# Nanobody variants against a CheW-like protein

The target was a CheW-like domain-containing protein from Natronoarchaeaceae, and the sequence used may represent a single domain of it. The site lay mostly on β-strands and neighbouring loops.

Target sequence: MSTELPEKLLELDDEEAGDRDPDPQEEDEETEERERFVVFRIGADRYAVDVESVRSVVEVGEYTRVPRSSDAIDGVMDLRGDITAIIDPRVYLPVGESVSSDLEDQRVLVFDRSSDRQGAGIRVDRVTGVESIPVSRIYRRPAPEAGVDDAALAHELVRAVISDPSDDTRISLLDVEGLVAVAGDA

Starting nanobody: QGQLVESGGGLVQPGGSLRLSCADAGSSFRLLTMAWYRQAPGKERELVARISLLGDTDYADFVKGRFTISRDNAKSTLYLQMNSLKPEDTAMYYCARQELVFGEPTFYWGQGTRVTVSA

A model of the two together, with the target as the first chain:
Amino acid sequence: MSTELPEKLLELDDEEAGDRDPDPQEEDEETEERERFVVFRIGADRYAVDVESVRSVVEVGEYTRVPRSSDAIDGVMDLRGDITAIIDPRVYLPVGESVSSDLEDQRVLVFDRSSDRQGAGIRVDRVTGVESIPVSRIYRRPAPEAGVDDAALAHELVRAVISDPSDDTRISLLDVEGLVAVAGDA
Amino acid sequence: QGQLVESGGGLVQPGGSLRLSCADAGSSFRLLTMAWYRQAPGKERELVARISLLGDTDYADFVKGRFTISRDNAKSTLYLQMNSLKPEDTAMYYCARQELVFGEPTFYWGQGTRVTVSA
Repeated sequence: MSTELPEKLLELDDEEAGDRDPDPQEEDEETEERERFVVFRIGADRYAVDVESVRSVVEVGEYTRVPRSSDAIDGVMDLRGDITAIIDPRVYLPVGESVSSDLEDQRVLVFDRSSDRQGAGIRVDRVTGVESIPVSRIYRRPAPEAGVDDAALAHELVRAVISDPSDDTRISLLDVEGLVAVAGDA
Repeated sequence: QGQLVESGGGLVQPGGSLRLSCADAGSSFRLLTMAWYRQAPGKERELVARISLLGDTDYADFVKGRFTISRDNAKSTLYLQMNSLKPEDTAMYYCARQELVFGEPTFYWGQGTRVTVSA
């Protein structure tokens, strides 16, 4: 109980002022490379996009309908001077059994695109948050041992599947540029 | 990824005020849930306040309206306004990024700024 006395001298030094280093056990906190994603739901299914592709997440506001737009375009929103086309991704994605969810939870993910292109975003049912995922859990090819079969990667807008090793929950990583392109061509 | 750098701590008398700041050099601050935690000597680190990317806030019960968390996404800066400070608020205060790993919270910490409340 009194063996800590030799360290009183050190406590007068940088270690007291340097108790800003809360935990050195994590010098290799990232023993494996990680990628960050915004994770969200459309119906009962979970999706992700790279965090770098998202400029902002906003509440669903008033749409201005666009005559002769595709069925996938809900309309446009004026986001502080940035006119942003709002895509309904349900037109392009396999949506399982519809799950009634609170409309108040819906959000628009506004994509980060160059200023010379039309602003675009997608309407989603709920944003889960930003997730930091080990690269080893991101499957771009079938991996039956991880529960990722050919069907999970079959959709043209799915670039990869993120598989949680602790349960069967899967997250489909979307091709943002592909999604925006398909919606604009319609 | 950017480092979290806290500032604004110091010595203050009971009933006084301090404003803590946390600068995030990372490029994704605007999309992250951010929080303030504190740790008194000999105690475990505890949540003080949390703010989501949409500005929704959550406070620990001991705050009782004395502290206000806020964020400025344009400056990538998190704030904690602390009013009516008490000696029991003496602690090291840490800025944290809260991310999820398959739904489980994971925290990335700054180095901390010390707050001392004493007569």

All structures and binding effects here were computed, and none was measured in an experiment. Numbering runs sequentially along each chain, without an antibody scheme. Every swap was made in the nanobody, and each variant was compared with the working design, meaning the best one up to that point.

## CDR2 and the CDR3 strand pairing

The swaps p.Leu53Met/p.Thr106Leu left the nanobody a stronger predicted binder, and both were kept. In CDR2, Met53 rested against target Val57 as leucine had, while CDR3 position 106 had no stable partner before or after. The pose moved, but the contacts neither explained the gain nor singled out one swap.

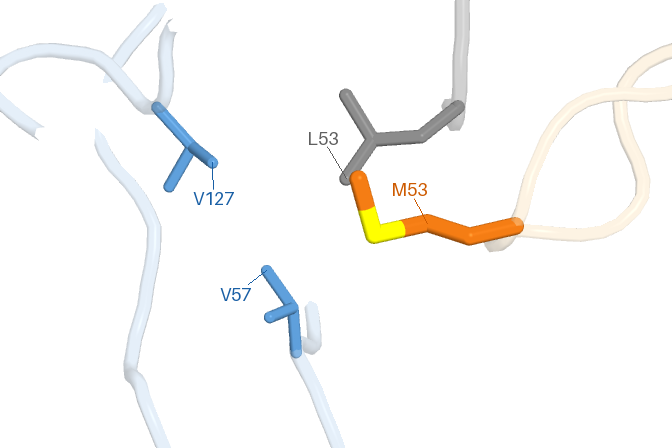
Close-up of p.Leu53Met with target Val57 and Val127, showing the old side chain in gray, the new one in orange and target residues in blue. Each close-up shows one of several predicted models, with close polar atoms joined by dashes; the text follows the consensus of the predictions, so the two can differ.

Next came p.Leu100Ser/p.Phe102Arg, which was predicted to hurt binding badly. Binder Leu100 had paired its backbone with target Val130 and Ser132 while lying against Thr128 and Glu131. Binder Phe102 had nestled among target Ile133, Arg137 and Ile162 to Pro165. With both hydrophobic side chains replaced, the nanobody could not be placed reliably, perhaps through lost packing and repulsion from target Arg137.

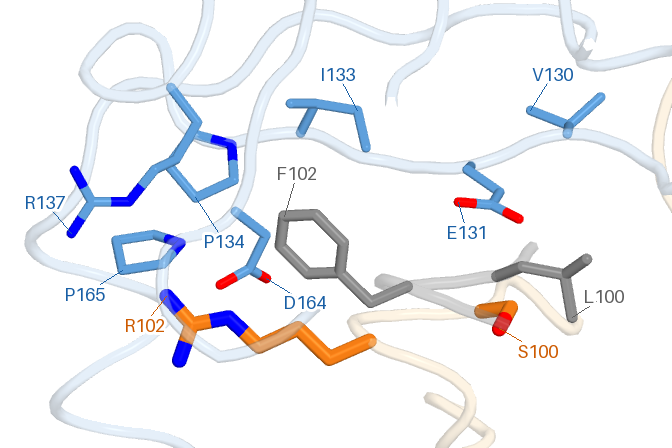
The swaps p.Leu100Ser/p.Phe102Arg with target Val130, Glu131, Ile133 and Arg137.

The p.Leu106Gln variant was expected to bind about as well as the working design, and leucine stayed. Although the pose shifted, neither side chain held a lasting contact, which may explain why a polar residue was tolerated.

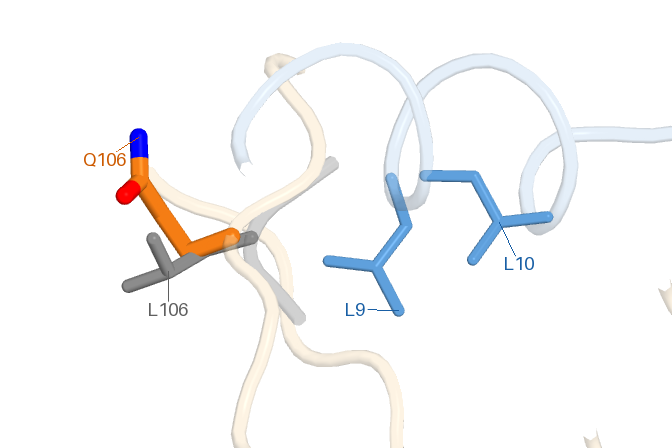
The swap p.Leu106Gln with target Leu9 and Leu10.

With p.Leu100Asp/p.Phe107Asp, predicted affinity fell sharply. No dependable pose remained to show the strand pairing of binder Leu100 or the contact of binder Phe107 with target Leu12. Aspartate generally suits β-strands poorly, and at position 100 it would also have brought negative charge close to target Glu131.

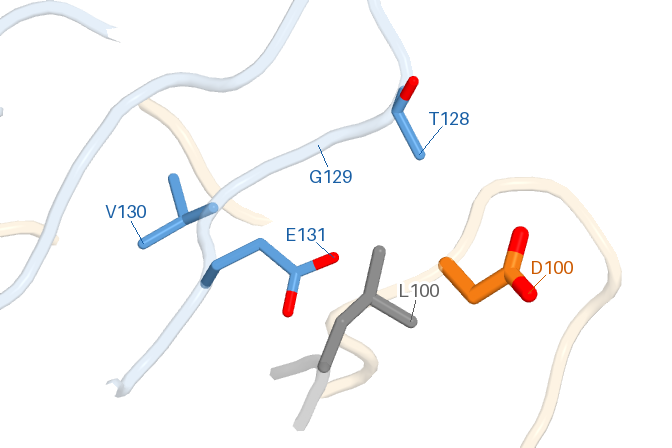
The swap p.Leu100Asp, laid onto the earlier design's pose, with target Thr128 to Glu131.

For p.Leu100Glu/p.Phe107Asp, the prediction was weaker binding than the working design. Binder Glu100 kept the backbone pairing but sat near the like-charged target Glu131, which lost its hydrogen bond to the backbone of binder Gly103. Binder Asp107 gave up the contact with target Leu12. Only position 100 differed from the previous variant, so glutamate appeared less disruptive there than aspartate.

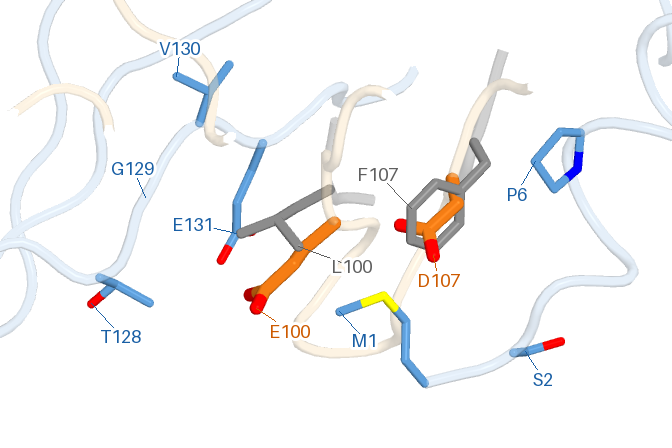
The swaps p.Leu100Glu/p.Phe107Asp with target Pro6 and Thr128 to Glu131.

The pair p.Leu54Tyr/p.Phe107Asp left a weaker binder in the model. Binder Leu54 had touched target Val58 and Arg107, whereas tyrosine reached only Arg107, and the contact with target Leu12 disappeared again. Every variant carrying binder Asp107 fared worse, although that swap was never tested alone.

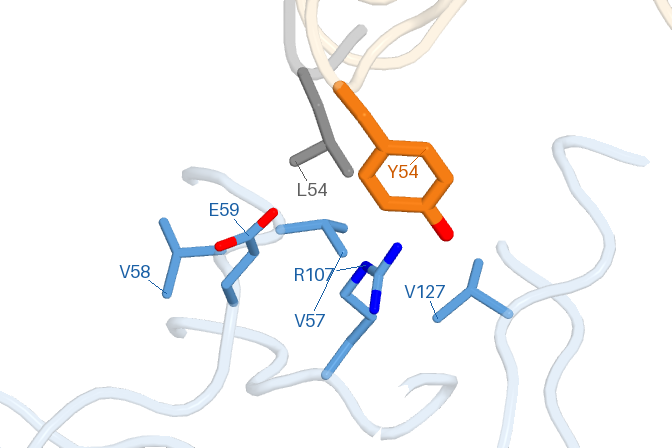
The swap p.Leu54Tyr with target Val57, Val58 and Arg107.

## CDR3 and the patch around target Ile133

Turning to p.Leu100His/p.Phe102His, the modelled harm to binding was large. The nanobody no longer had a well-defined position on the target. Histidine is more polar than either original residue and probably substituted poorly along the target strand, against target Ile133 and Ile162, or both.

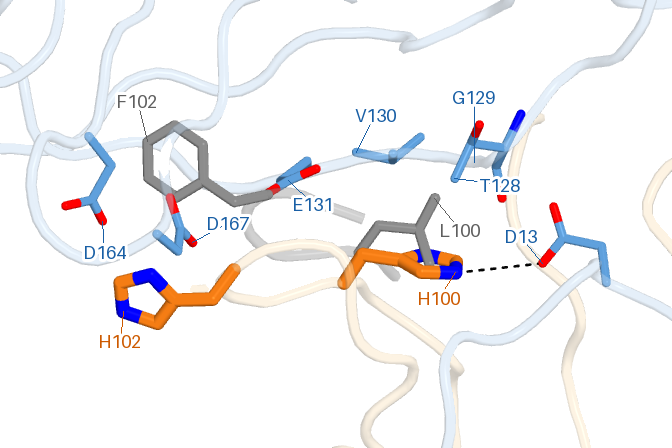
The swaps p.Leu100His/p.Phe102His with target Val130, Glu131, Asp164 and Asp167.

The p.Phe102Tyr/p.Gly103Gln variant was expected to bind far less tightly than the working design. Both original residues had hydrogen-bonded through their backbones to target Glu131, and the variant gave no trustworthy pose. The added hydroxyl and the side chain replacing glycine could each have crowded this part of the loop.

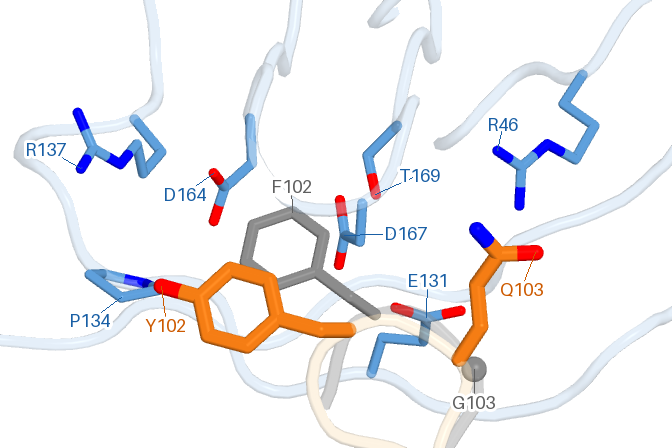
The swaps p.Phe102Tyr/p.Gly103Gln with target Glu131, Pro134, Arg137 and Asp164.

With p.Phe102Tyr alone, predicted affinity went down. Tyrosine kept the backbone bond to target Glu131 but packed only against target Asp164, suggesting that the partly hydrophobic patch accommodated a hydroxyl poorly. The milder loss implied that binder Gln103 had added to the damage in the preceding variant.

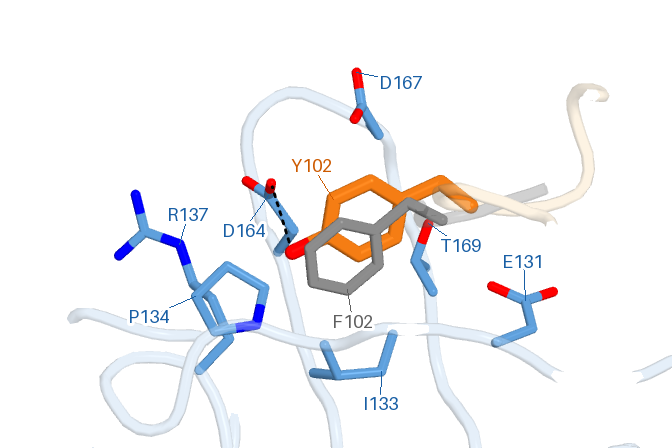
The swap p.Phe102Tyr with target Glu131, Ile133, Arg137 and Asp164.

## Target Arg34, Arg36 and the neighbouring strands

For p.Arg30His/p.Val101Asp, the prediction was improved binding, and both swaps entered the working design. In CDR1, His30 kept a hydrogen bond to the backbone of target Arg55 but lost the one to Val54. Binder Val101 had only grazed target Arg34, Glu131 and Ser132, whereas aspartate formed a salt bridge with Arg34. That bridge was a plausible source of the gain, though the swaps were not separated.

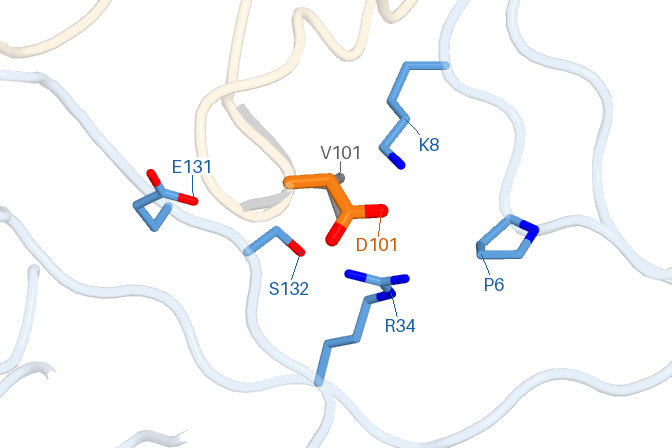
The swap p.Val101Asp with target Arg34, Glu131 and Ser132.

The swaps p.Leu32Asp/p.Phe102Ile left the nanobody a weaker predicted binder. Binder Asp32 traded packing against target Val130 for a salt bridge with Arg36. Binder Ile102 touched target Ile133 and Thr169 but lost Arg137, Ile162 and Asp164. Elsewhere, binder Leu31 reached target Val51 and binder Asp101 bridged to target Arg137, yet these additions apparently did not repay the lost packing.

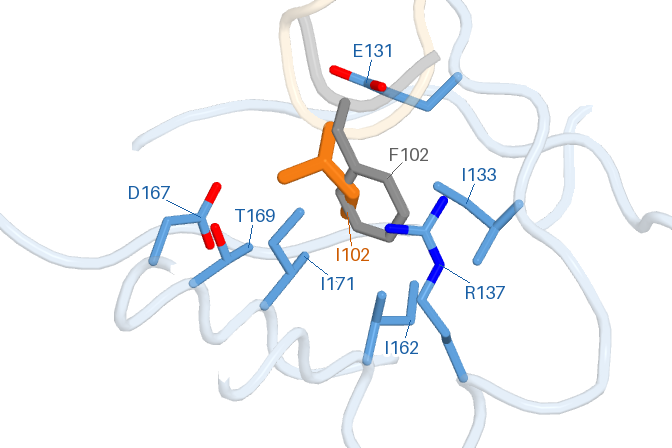
The swap p.Phe102Ile with target Ile133, Arg137, Ile162 and Thr169.

Next, p.Leu54Phe/p.Leu100Phe made little difference to modelled binding and was not kept. Binder Phe54 touched target Val57 as well as Arg107, and binder Phe100 preserved the strand pairing while adding target Gly129. The larger hydrophobic side chains seemed to fit without bringing a net benefit.

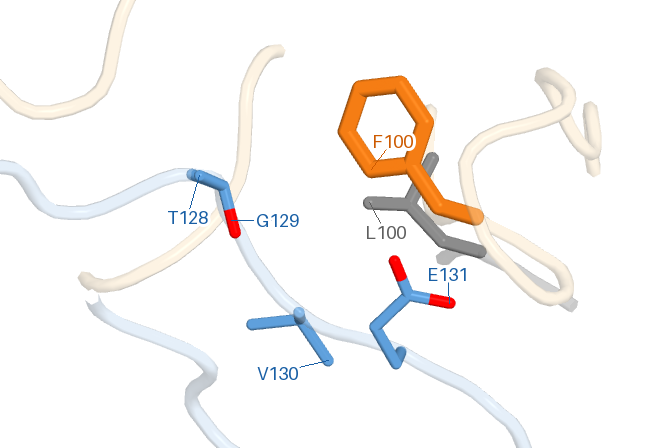
The swap p.Leu100Phe with target Thr128 to Glu131.

The p.Leu100Phe/p.Leu106Phe variant was expected to bind less tightly than the working design. Binder Phe100 retained leucine's contacts, and binder Phe106 pressed against target Ser132, which leucine had only brushed. The pose shifted, but these contacts did not account for the loss.

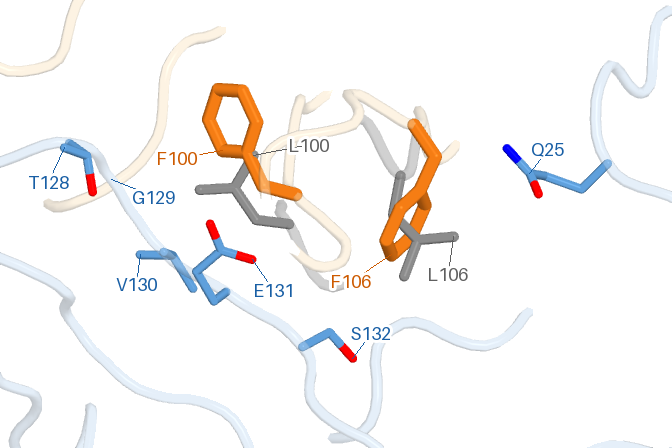
The swaps p.Leu100Phe/p.Leu106Phe, with the old binder laid onto the new pose, beside target Gln25 and Thr128 to Ser132.

With p.Leu32Thr/p.Phe102Ala, predicted affinity dropped steeply. Binder Thr32 still lay against target Val130, and binder Leu100 gained a contact with target Thr128. Binder Ala102 kept its backbone bond to target Glu131 but lost all of the ring's packing, making it the likelier cause.

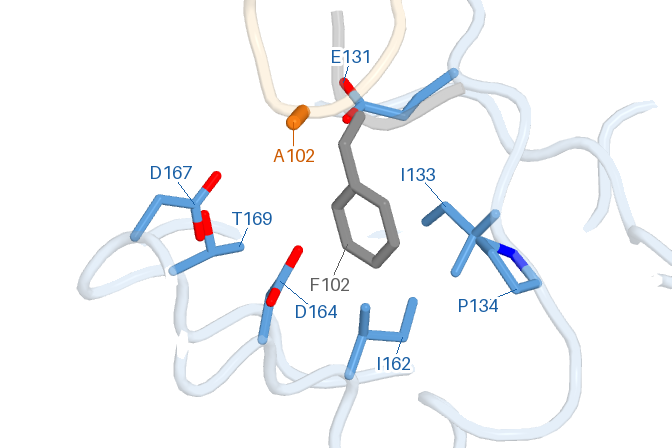
The swap p.Phe102Ala with target Glu131, Ile133, Ile162 and Asp164.

For p.Asp101Asn, the prediction was stronger binding, and the swap was carried forward. A hydrogen bond replaced the salt bridge to target Arg34, so a charge was evidently unnecessary. A neutral amide may have engaged the arginine while sitting more comfortably near the acidic target Glu131.

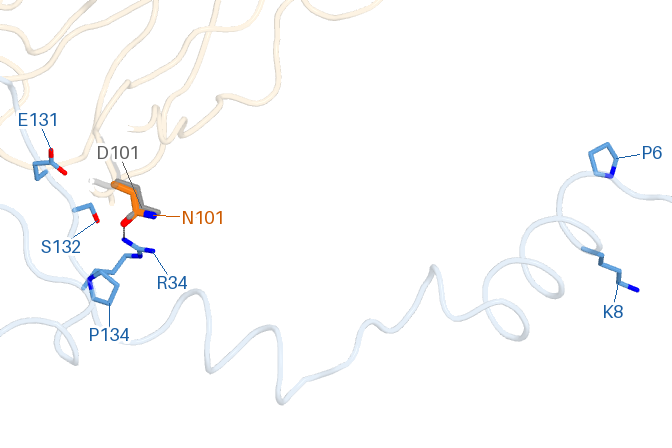
The swap p.Asp101Asn with target Arg34, Glu131 and Ser132.

## The target's Asp167 and Arg55 regions

The pair p.Phe102His/p.Leu106His left a weaker binder in the model. Binder His102 kept the backbone bond to target Glu131 but abandoned the Ile133 and Ile162 patch to hydrogen-bond with Asp167. Binder His106 merely skimmed target Gly18 and Asp19. As the pose moved, target Arg36 switched from binder Ser27 to Ser28, and packing elsewhere was both gained and lost. Losing the phenyl ring's contacts again seemed the likeliest explanation.

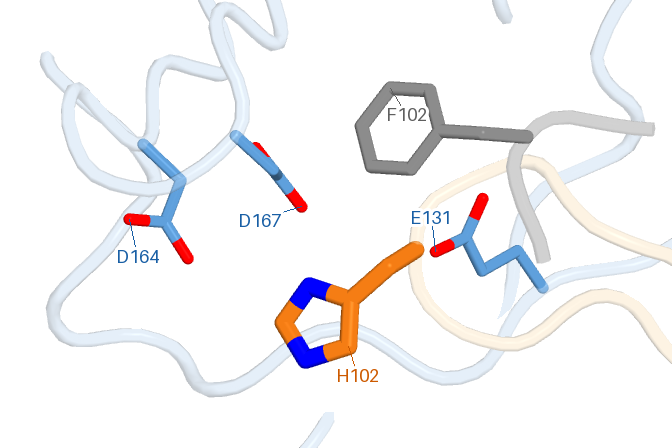
The swap p.Phe102His, with the old binder laid onto the new pose, beside target Glu131, Asp164 and Asp167.

Then came p.His30Gln, which was predicted to help binding and was kept. Glutamine hydrogen-bonded to the backbone of target Arg55 just as histidine had, so the contacts offered no clear reason for the gain.

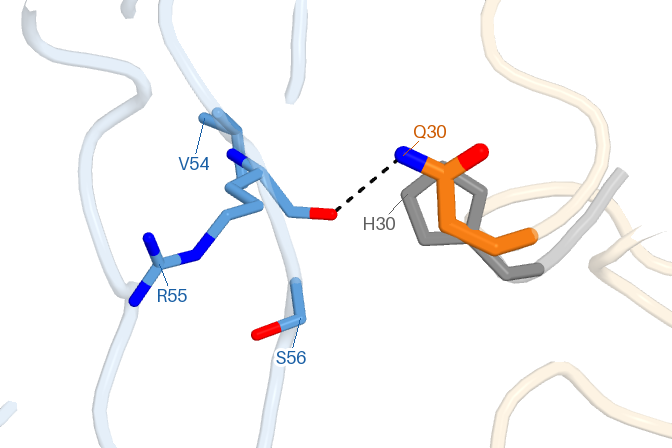
The swap p.His30Gln with target Val54, Arg55 and Ser56.

## The whole interface

The best design carried p.Arg30Gln/p.Leu53Met/p.Val101Asn/p.Thr106Leu. It was predicted to bind far better than the starting nanobody, and its interface was modelled with confidence.

Final sequence: QGQLVESGGGLVQPGGSLRLSCADAGSSFQLLTMAWYRQAPGKERELVARISMLGDTDYADFVKGRFTISRDNAKSTLYLQMNSLKPEDTAMYYCARQELNFGEPLFYWGQGTRVTVSA

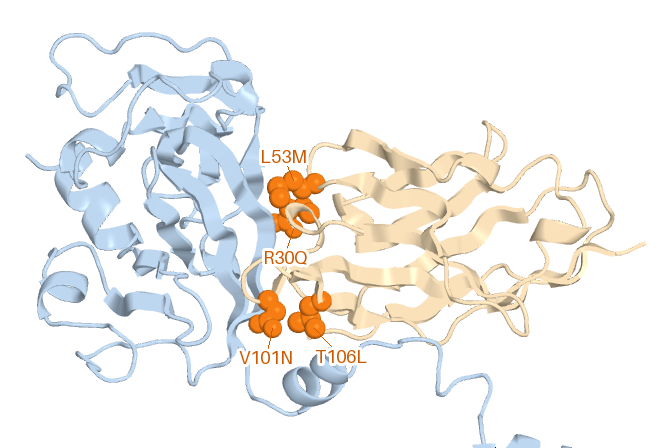
The final complex, with the target in pale blue, the binder in pale orange and side chains that differ from the start as orange spheres.

The predictions favored a CDR3 that paired its backbone with the target's Val130 to Ser132 strand and placed Phe102 against target Ile133 and Ile162. Binder position 100 suited leucine, with phenylalanine tolerated in one of two pairings, and position 103 was best left as glycine. Neutral amides did best at binder position 30, facing the backbone of target Arg55, and at 101, near target Arg34, although the latter bond was not a steady feature of the final model. Around these, hydrophobic binder residues Leu31, Leu32, Met53 and Leu54 covered target Val54, Val130, Val57 and Arg107 respectively, while binder Glu99 paired with target Arg36.

The predictions disfavored every variant that replaced binder Phe102, even with tyrosine. They also went against polar or charged residues at binder position 100 and aspartate at 32 or 107, though those were tested only alongside other swaps. On the whole, they favored preserving hydrophobic packing over trading it for new salt bridges.